Editing a nanobody against a Prevotella metal dependent phosphohydrolase

Target, a metal dependent phosphohydrolase from Prevotella: MINLNELREKATQIAIKVHKGQVDKGGHDYIYHPLRVEAKSNSFEEKIVALLHDTVEDGGIAAEYLLMLGFPQNIVNTVLAVSRREEEDYFDFIQRCKENPIGRVVKICDLEDNMDITRLNELTEKDIN

Starting nanobody, numbered sequentially along the chain: EVQLVESGGGLVQPGRSLTLSCAASGFTIDGATMGWYRQAPGKQRELVAAILFDVTNLADSVKGRFTISRDNAKNSIYLQMNSLRPEDTALYYCALQTPRSRRRAGRAYQYWGQGTQVTVSS

Computed backbone of the complex, before any changes:
């Protein structure tokens, strides 16, 4: 009935298009962040959320419309849960992520990728000079 | 102002094909989620097909018979309807969902066309 791998493929296509032309702080294509987060996760549901986790915040996609594209409600709810809302207190946001089993895993993977200083420090010698 | 204009409906015999068009104005459709809904008399409106970028979804009842597509140059979406059945008889609406608005703290906004009638009858 629901083919989670097919949905993962759809999520990949959406993320690629949404993040096209965006760059991270190191100057690399932003799309590699959700791809690395997806690679750190295990279940198909976690992978789908990982691929989509910045599309609401950075890409302007209304998560409610993912239902129209065939994503189940629990996945859409999780994408919303891991998307920080405007003017939201950071502690409240983190508590929301922790309360969602899929969202908790994805947020941990997200934080690990964001803290990869080797990738971010590649240009440090240029910046210091 | 955003406007959606559907066309291409009509009366056809079972087993035949129709192509519906929805032309958008006032908004560039690239990056918007768009779709086709239908409503038969006395029934609730139901989603038929949706598209975002190249990603599509079709209702189970029309899979294998209908196809949704988008033409950014014409700012339009299409619904190709093959192997039409009497139960496909309905008023077909185009819908467009905007990206989140800054004014609405990330809420999306939805627009509808006025609909085009498809009647499948002997």
């Amino acid at each position: 009935m629901i083919n989670l791998n097919e949905l993962r493929e759809k999520a990949t296509q959406i993320a690629i298009k949404v993040h096209k032309g965006q760059v991270d702080k190191g100057g690399h294509d932003y799309i590699y962040h959700p791809l690395r987060v997806e690679a750190k996760s295990n279940s198909f549901e976690e992978k789908i959320v990982a691929l989509l986790h910045d599309t609401v915040e950075d890409g302007g996609i209304a998560a409610e419309y993912l239902l129209m594209l065939g994503f189940p409600q629990n996945i859409v709810n999780t994408v919303l849960a891991v998307s920080r809302r405007e003017e939201e207190d950071y502690f409240d946001f983190i508590q929301r992520c922790k309360e969602n089993p899929i969202g908790r895993v994805v947020k941990i993977c997200d934080l690990e990728d964001n803290m990869d200083i080797t990738r971010l420090n590649e240009l440090t010698e240029k910046d210091i000079n | 102002e955003v406007q959606l204009v559907e066309s291409g409906g009509g009366l056809v015999q079972p087993g035949r094909s129709l192509t519906l068009s929805c032309a958008a104005s006032g908004f560039t459709i690239d990056g918007a989620t768009m779709g086709w809904y239908r409503q038969a008399p006395g029934k609730q409106r139901e989603l038929v097909a949706a598209i975002l970028f190249d990603v599509t979804n079709l209702a189970d009842s029309v899979k294998g018979r209908f196809t949704i597509s988008r033409d950014n140059a014409k700012n339009s979406i299409y619904l190709q309807m093959n192997s039409l059945r009497p139960e496909d008889t309905a008023l077909y609406y185009c819908a467009l969902q905007t990206p989140r608005s800054r004014r609405r703290a990330g809420r999306a906004y939805q627009y509808w066309g006025q609909g085009t009638q498809v009647t499948v009858s002997s």

All structures and outcomes here come from comparing computed predictions, not from measurements.

Trial 1. Problem: The nanobody's A50, in CDR2, rests on target M68, while Q97, in CDR3, lies against target Y65 and M68. What does A50→I/Q97→W do? Solution: The pair is expected to hurt greatly. No reliable binding pose emerges, so the new contacts are unknown. Two larger side chains may crowd M68, though neither edit can be blamed alone.

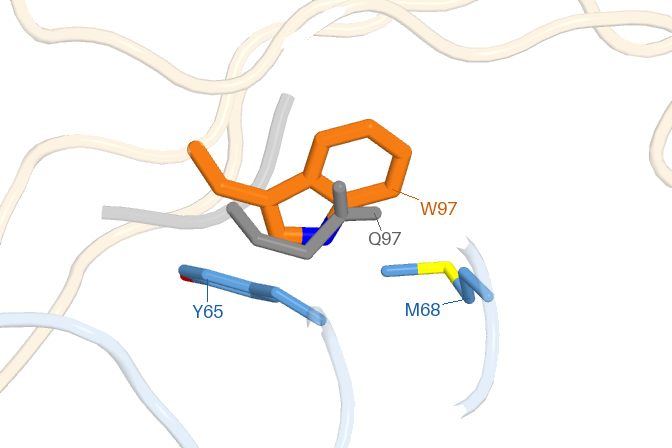
Q97→W beside target Y65 and M68, with the old side chain gray, the new one orange and target residues blue. Dashes in these pictures mark polar contacts in a single prediction; only those that persist from model to model count as bonds in the text.

Trial 2. Problem: N57, in CDR2, hydrogen bonds to the backbone of target M68 and touches target L69. How does N57→W fare? Solution: This edit is expected to hurt. Tryptophan keeps both contacts and also lies against target Y65 and M68, but the pose shifts. Nanobody Y37 and A50 leave M68, and nanobody L52 leaves target I14. Making room for the ring seems to cost more than it brings.

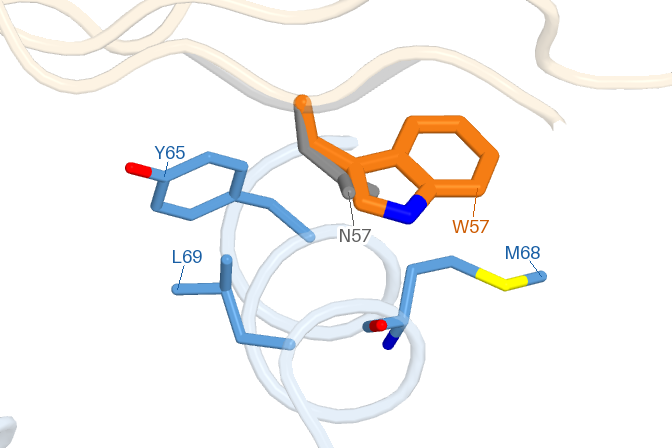
N57→W with target Y65, M68 and L69, the old binder laid onto the new pose.

Trial 3. Problem: The ring of F53, in CDR2, sits against K17 and V18 on a target helix. What follows from F53→M? Solution: It is expected to hurt badly, leaving the nanobody without a dependable placement. Methionine is also hydrophobic, so the broad, rigid shape of phenylalanine probably matters here.

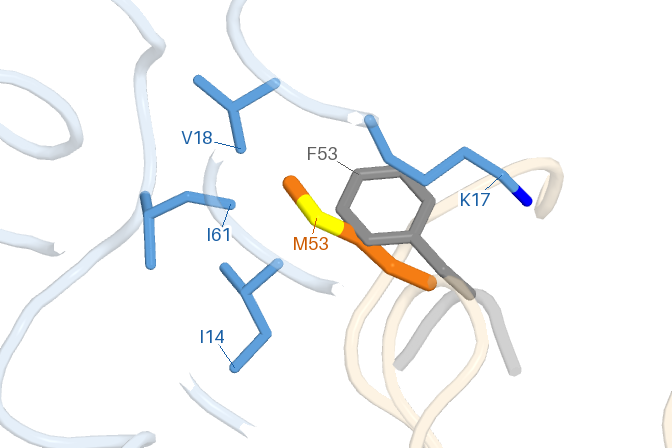
F53→M laid onto the earlier design's pose, with target I14, K17, V18 and I61.

Trial 4. Problem: In CDR2, F53 contacts target K17 and V18, and N57 contacts target L69 and the M68 backbone. What is the effect of F53→Y/N57→Y? Solution: Together the tyrosines are expected to hurt severely, and the pose becomes uncertain. A hydroxyl at 53 could be costly to bury, or a ring at 57 could fit poorly; this trial cannot separate the two.

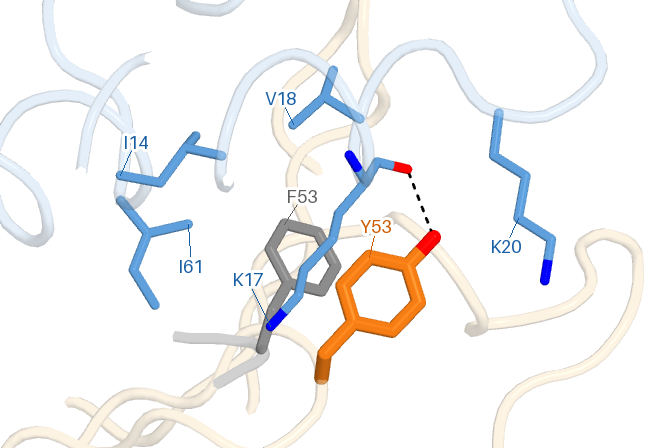
F53→Y among target I14, K17, V18, K20 and I61.

Trial 5. Problem: I51, in CDR2, only grazes target L69, as A105, in CDR3, does target E86. How does I51→N/A105→Y compare with the parent sequence? Solution: The change is expected to hurt, and it yields no convincing complex. Such faint original contacts do not explain the result, although a polar residue at 51 might weaken the nanobody's own packing beneath CDR2.

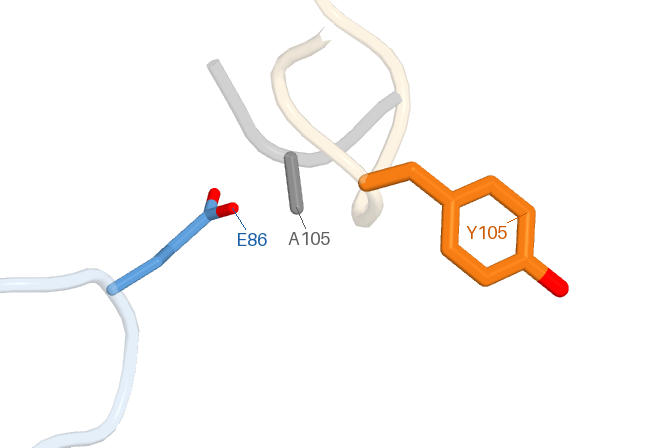
A105→Y near target E86.

Trial 6. Problem: L52, in CDR2, meets target I14, I61 and L69, and its neighbor F53 covers target K17 and V18. What happens with L52→M/F53→I? Solution: These edits are expected to hurt greatly, with no trustworthy pose to inspect. This again suggests that hydrophobic character alone cannot replace the ring at 53, though the edit at 52 may contribute.

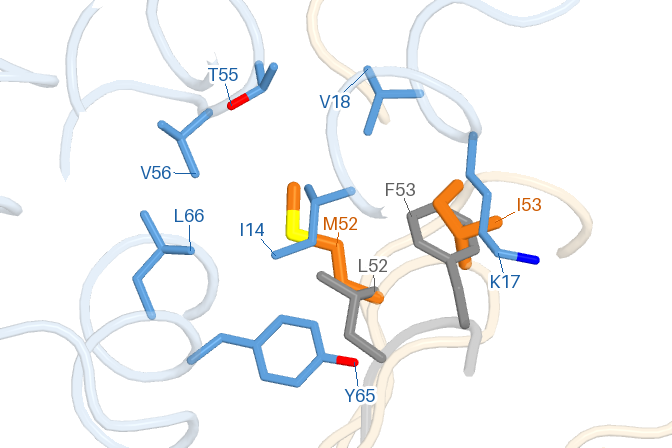
L52→M/F53→I with target residues including I14, K17, V18 and Y65.

Trial 7. Problem: Nanobody A50 and Q97 both touch target M68, and Q97 also reaches target Y65. What comes of A50→M/Q97→F? Solution: The combination is expected to hurt. Both positions keep their partners, M50 adds target L69, and nanobody T98 gains a backbone hydrogen bond with Y65. However, nanobody T33 and Y37 lose M68, and nanobody L52 loses target I14. The added bulk may displace its neighbors.

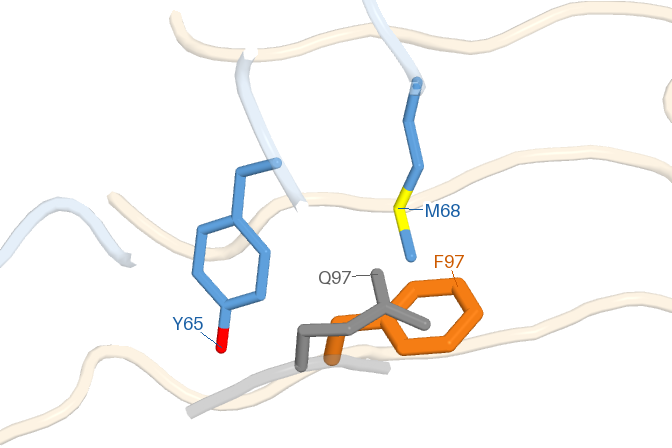
Q97→F beside target Y65 and M68.

Trial 8. Problem: In CDR1, A32 has no consistent target contact, while T33 leans on target Y65 and M68. What does A32→S/T33→A do? Solution: The pair is expected to help, and it enters the parent sequence. S32 brushes Y65, and A33 keeps only Y65. Nanobody L52, V55 and Q97 gain contacts with target Y65, L69 and E64, respectively, while L52 loses target I14 and nanobody R100 loses target G60 and A62. A smaller residue at 33 may let the surfaces settle together, but the credit belongs to the pair.

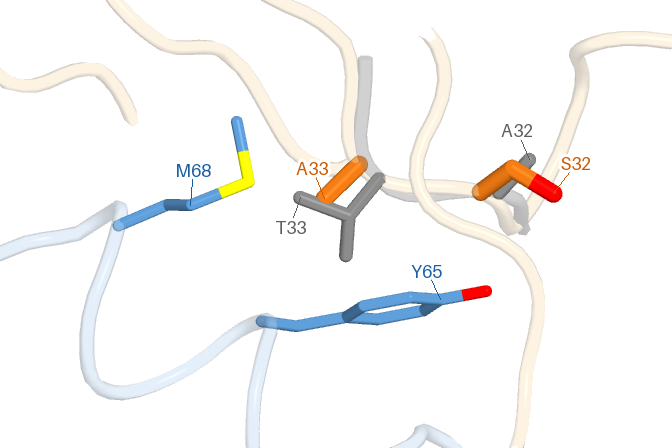
A32→S/T33→A with target Y65 and M68.

Trial 9. Problem: The methyl group of nanobody A50 lies against target M68. How does A50→L fare? Solution: Leucine is expected to hurt severely, and the complex is no longer reliably modelled. Space beside M68 appears tight. That fits both earlier paired trials at this position, with flexible methionine perhaps easier to accommodate than a branched chain.

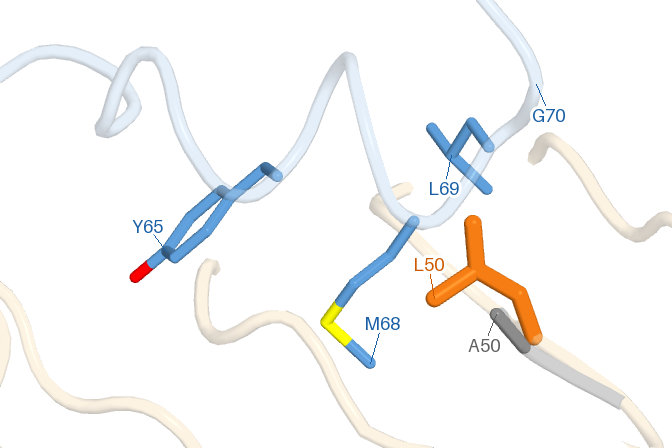
A50→L laid onto the earlier design's pose, with target Y65, M68, L69 and G70.

Trial 10. Problem: In CDR2, L52 now contacts target Y65 and L69, and T56 makes a backbone hydrogen bond with target K10. What follows from L52→Y/T56→A? Solution: This change is expected to hurt. Y52 keeps both partners and extends to target I14, V18 and I61, but A56 hardly reaches K10. Nanobody F53 and V55 lose target V18 and L69, respectively. The tyrosine may compete with its neighbors, and the lost hydrogen bond may also count.

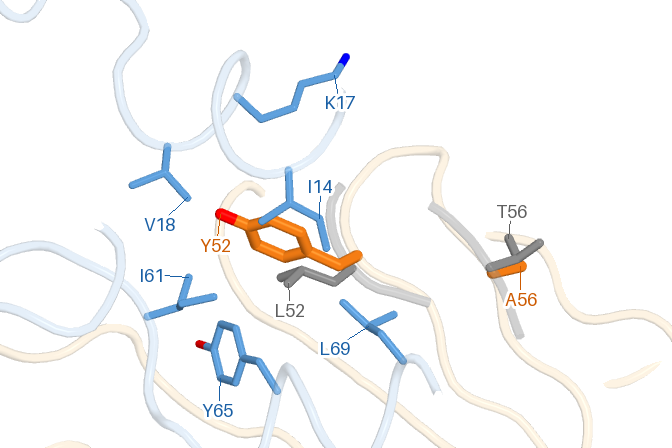
L52→Y/T56→A with target I14, K17, V18, I61, Y65 and L69.

Trial 11. Problem: P99, in CDR3, lightly brushes target A62 and Y65. What is the effect of P99→S? Solution: Serine is expected to help and is carried forward. Its own contacts stay faint, but nanobody A33 now meets target M68. Releasing proline's backbone constraint may let the loop settle differently.

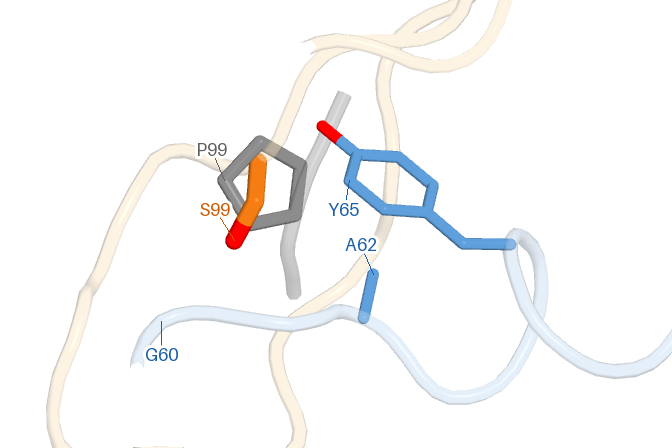
P99→S near target G60, A62 and Y65.

Trial 12. Problem: V55, in CDR2, nestles among target K10, Q13, I14 and L69. What happens with V55→Y? Solution: The edit is expected to hurt greatly. No clear binding arrangement remains, plausibly because a site that holds compact valine lacks room for a long aromatic side chain.

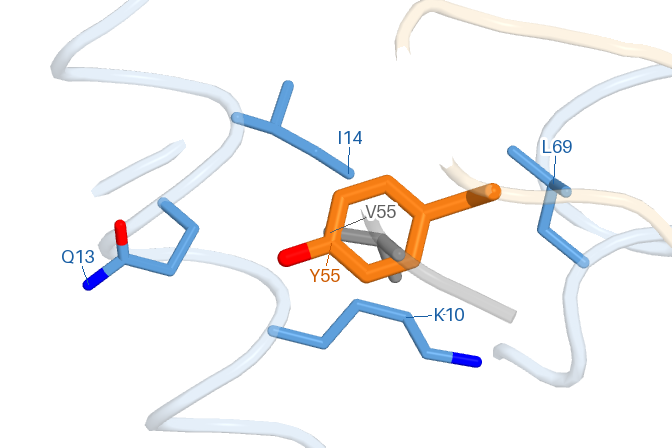
V55→Y among target K10, Q13, I14 and L69.

Trial 13. Problem: Nanobody N57 bonds to the target's M68 backbone and rests on its L69. What comes of N57→R? Solution: Arginine is expected to hurt badly. It retains both contacts and adds target G70. Nanobody L52 regains target I14 and nanobody R104 forms a salt bridge with target E57, while nanobody A33 loses M68. These contacts do not explain so large a setback, though every replacement tried at 57 is bigger than asparagine.

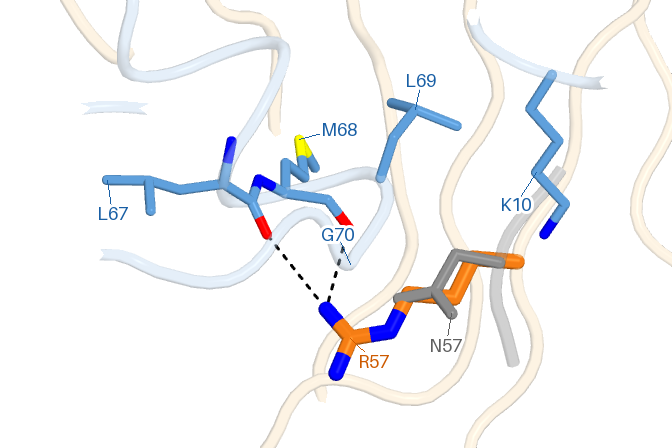
N57→R with target K10, L67, M68, L69 and G70.

Trial 14. Problem: R103, in CDR3, skims target V56 and E57. How does R103→F compare? Solution: It is expected to make little difference, so the parent sequence keeps arginine. Phenylalanine finds no lasting partner, and nanobody A108 loses its contact with target E64. Position 103 probably lies too far out to matter much.

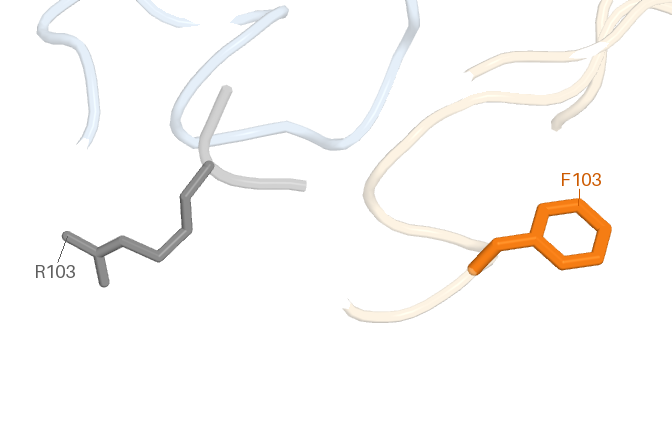
R103→F, the old binder laid onto the new pose, with no target residue close enough to draw.

Trial 15. Problem: T98, in CDR3, makes only glancing contact with target Y65. What does T98→V do? Solution: This edit is expected to help, and it is kept. Valine is similarly marginal at Y65, but nanobody Y37 meets target M68, nanobody L52 meets target I14, and the backbones of nanobody G106 and target A63 form a hydrogen bond. Nanobody A33 gives up M68. Swapping a hydroxyl for a methyl probably acts indirectly, by adjusting CDR3.

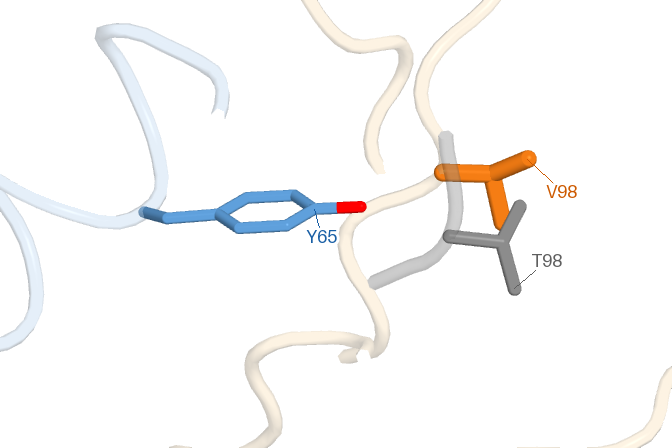
T98→V near target Y65.

The best design carries A32→S/T33→A/T98→V/P99→S, which together are expected to help greatly relative to the start: EVQLVESGGGLVQPGRSLTLSCAASGFTIDGSAMGWYRQAPGKQRELVAAILFDVTNLADSVKGRFTISRDNAKNSIYLQMNSLRPEDTALYYCALQVSRSRRRAGRAYQYWGQGTQVTVSS

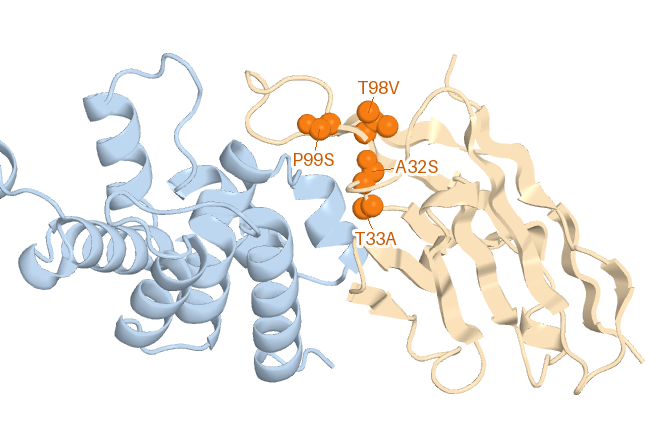
The whole final complex, with the target pale blue, the nanobody pale orange and side chains that differ from the start as orange spheres.

The predictions favor a binder that fits closely around target Y65, M68 and L69. Nanobody Y37, L47, a small A50 and Q97 surround M68, while nanobody A33, L52, Q97 and A108 cover Y65. In CDR2, they favor leucine at 52 spanning target I14 and L69, phenylalanine at 53 against target K17, V18 and I61, and compact valine at 55 beside target K10 and L69.

Polar contacts complete the modelled interface. Nanobody D54 and R107 form salt bridges with target K17 and E64, respectively, and the short amide of nanobody N57 bonds to the M68 backbone. Backbone hydrogen bonds link nanobody T56, S99, G106 and A108 to target K10, Y65, A63 and E64, in that order.

The predictions disfavor extra bulk at nanobody positions 50, 55 and 57, and replacement of F53. They favor leaving CDR2 intact and making modest changes beside target Y65: small residues at nanobody positions 32 and 33, valine at 98 and serine at 99.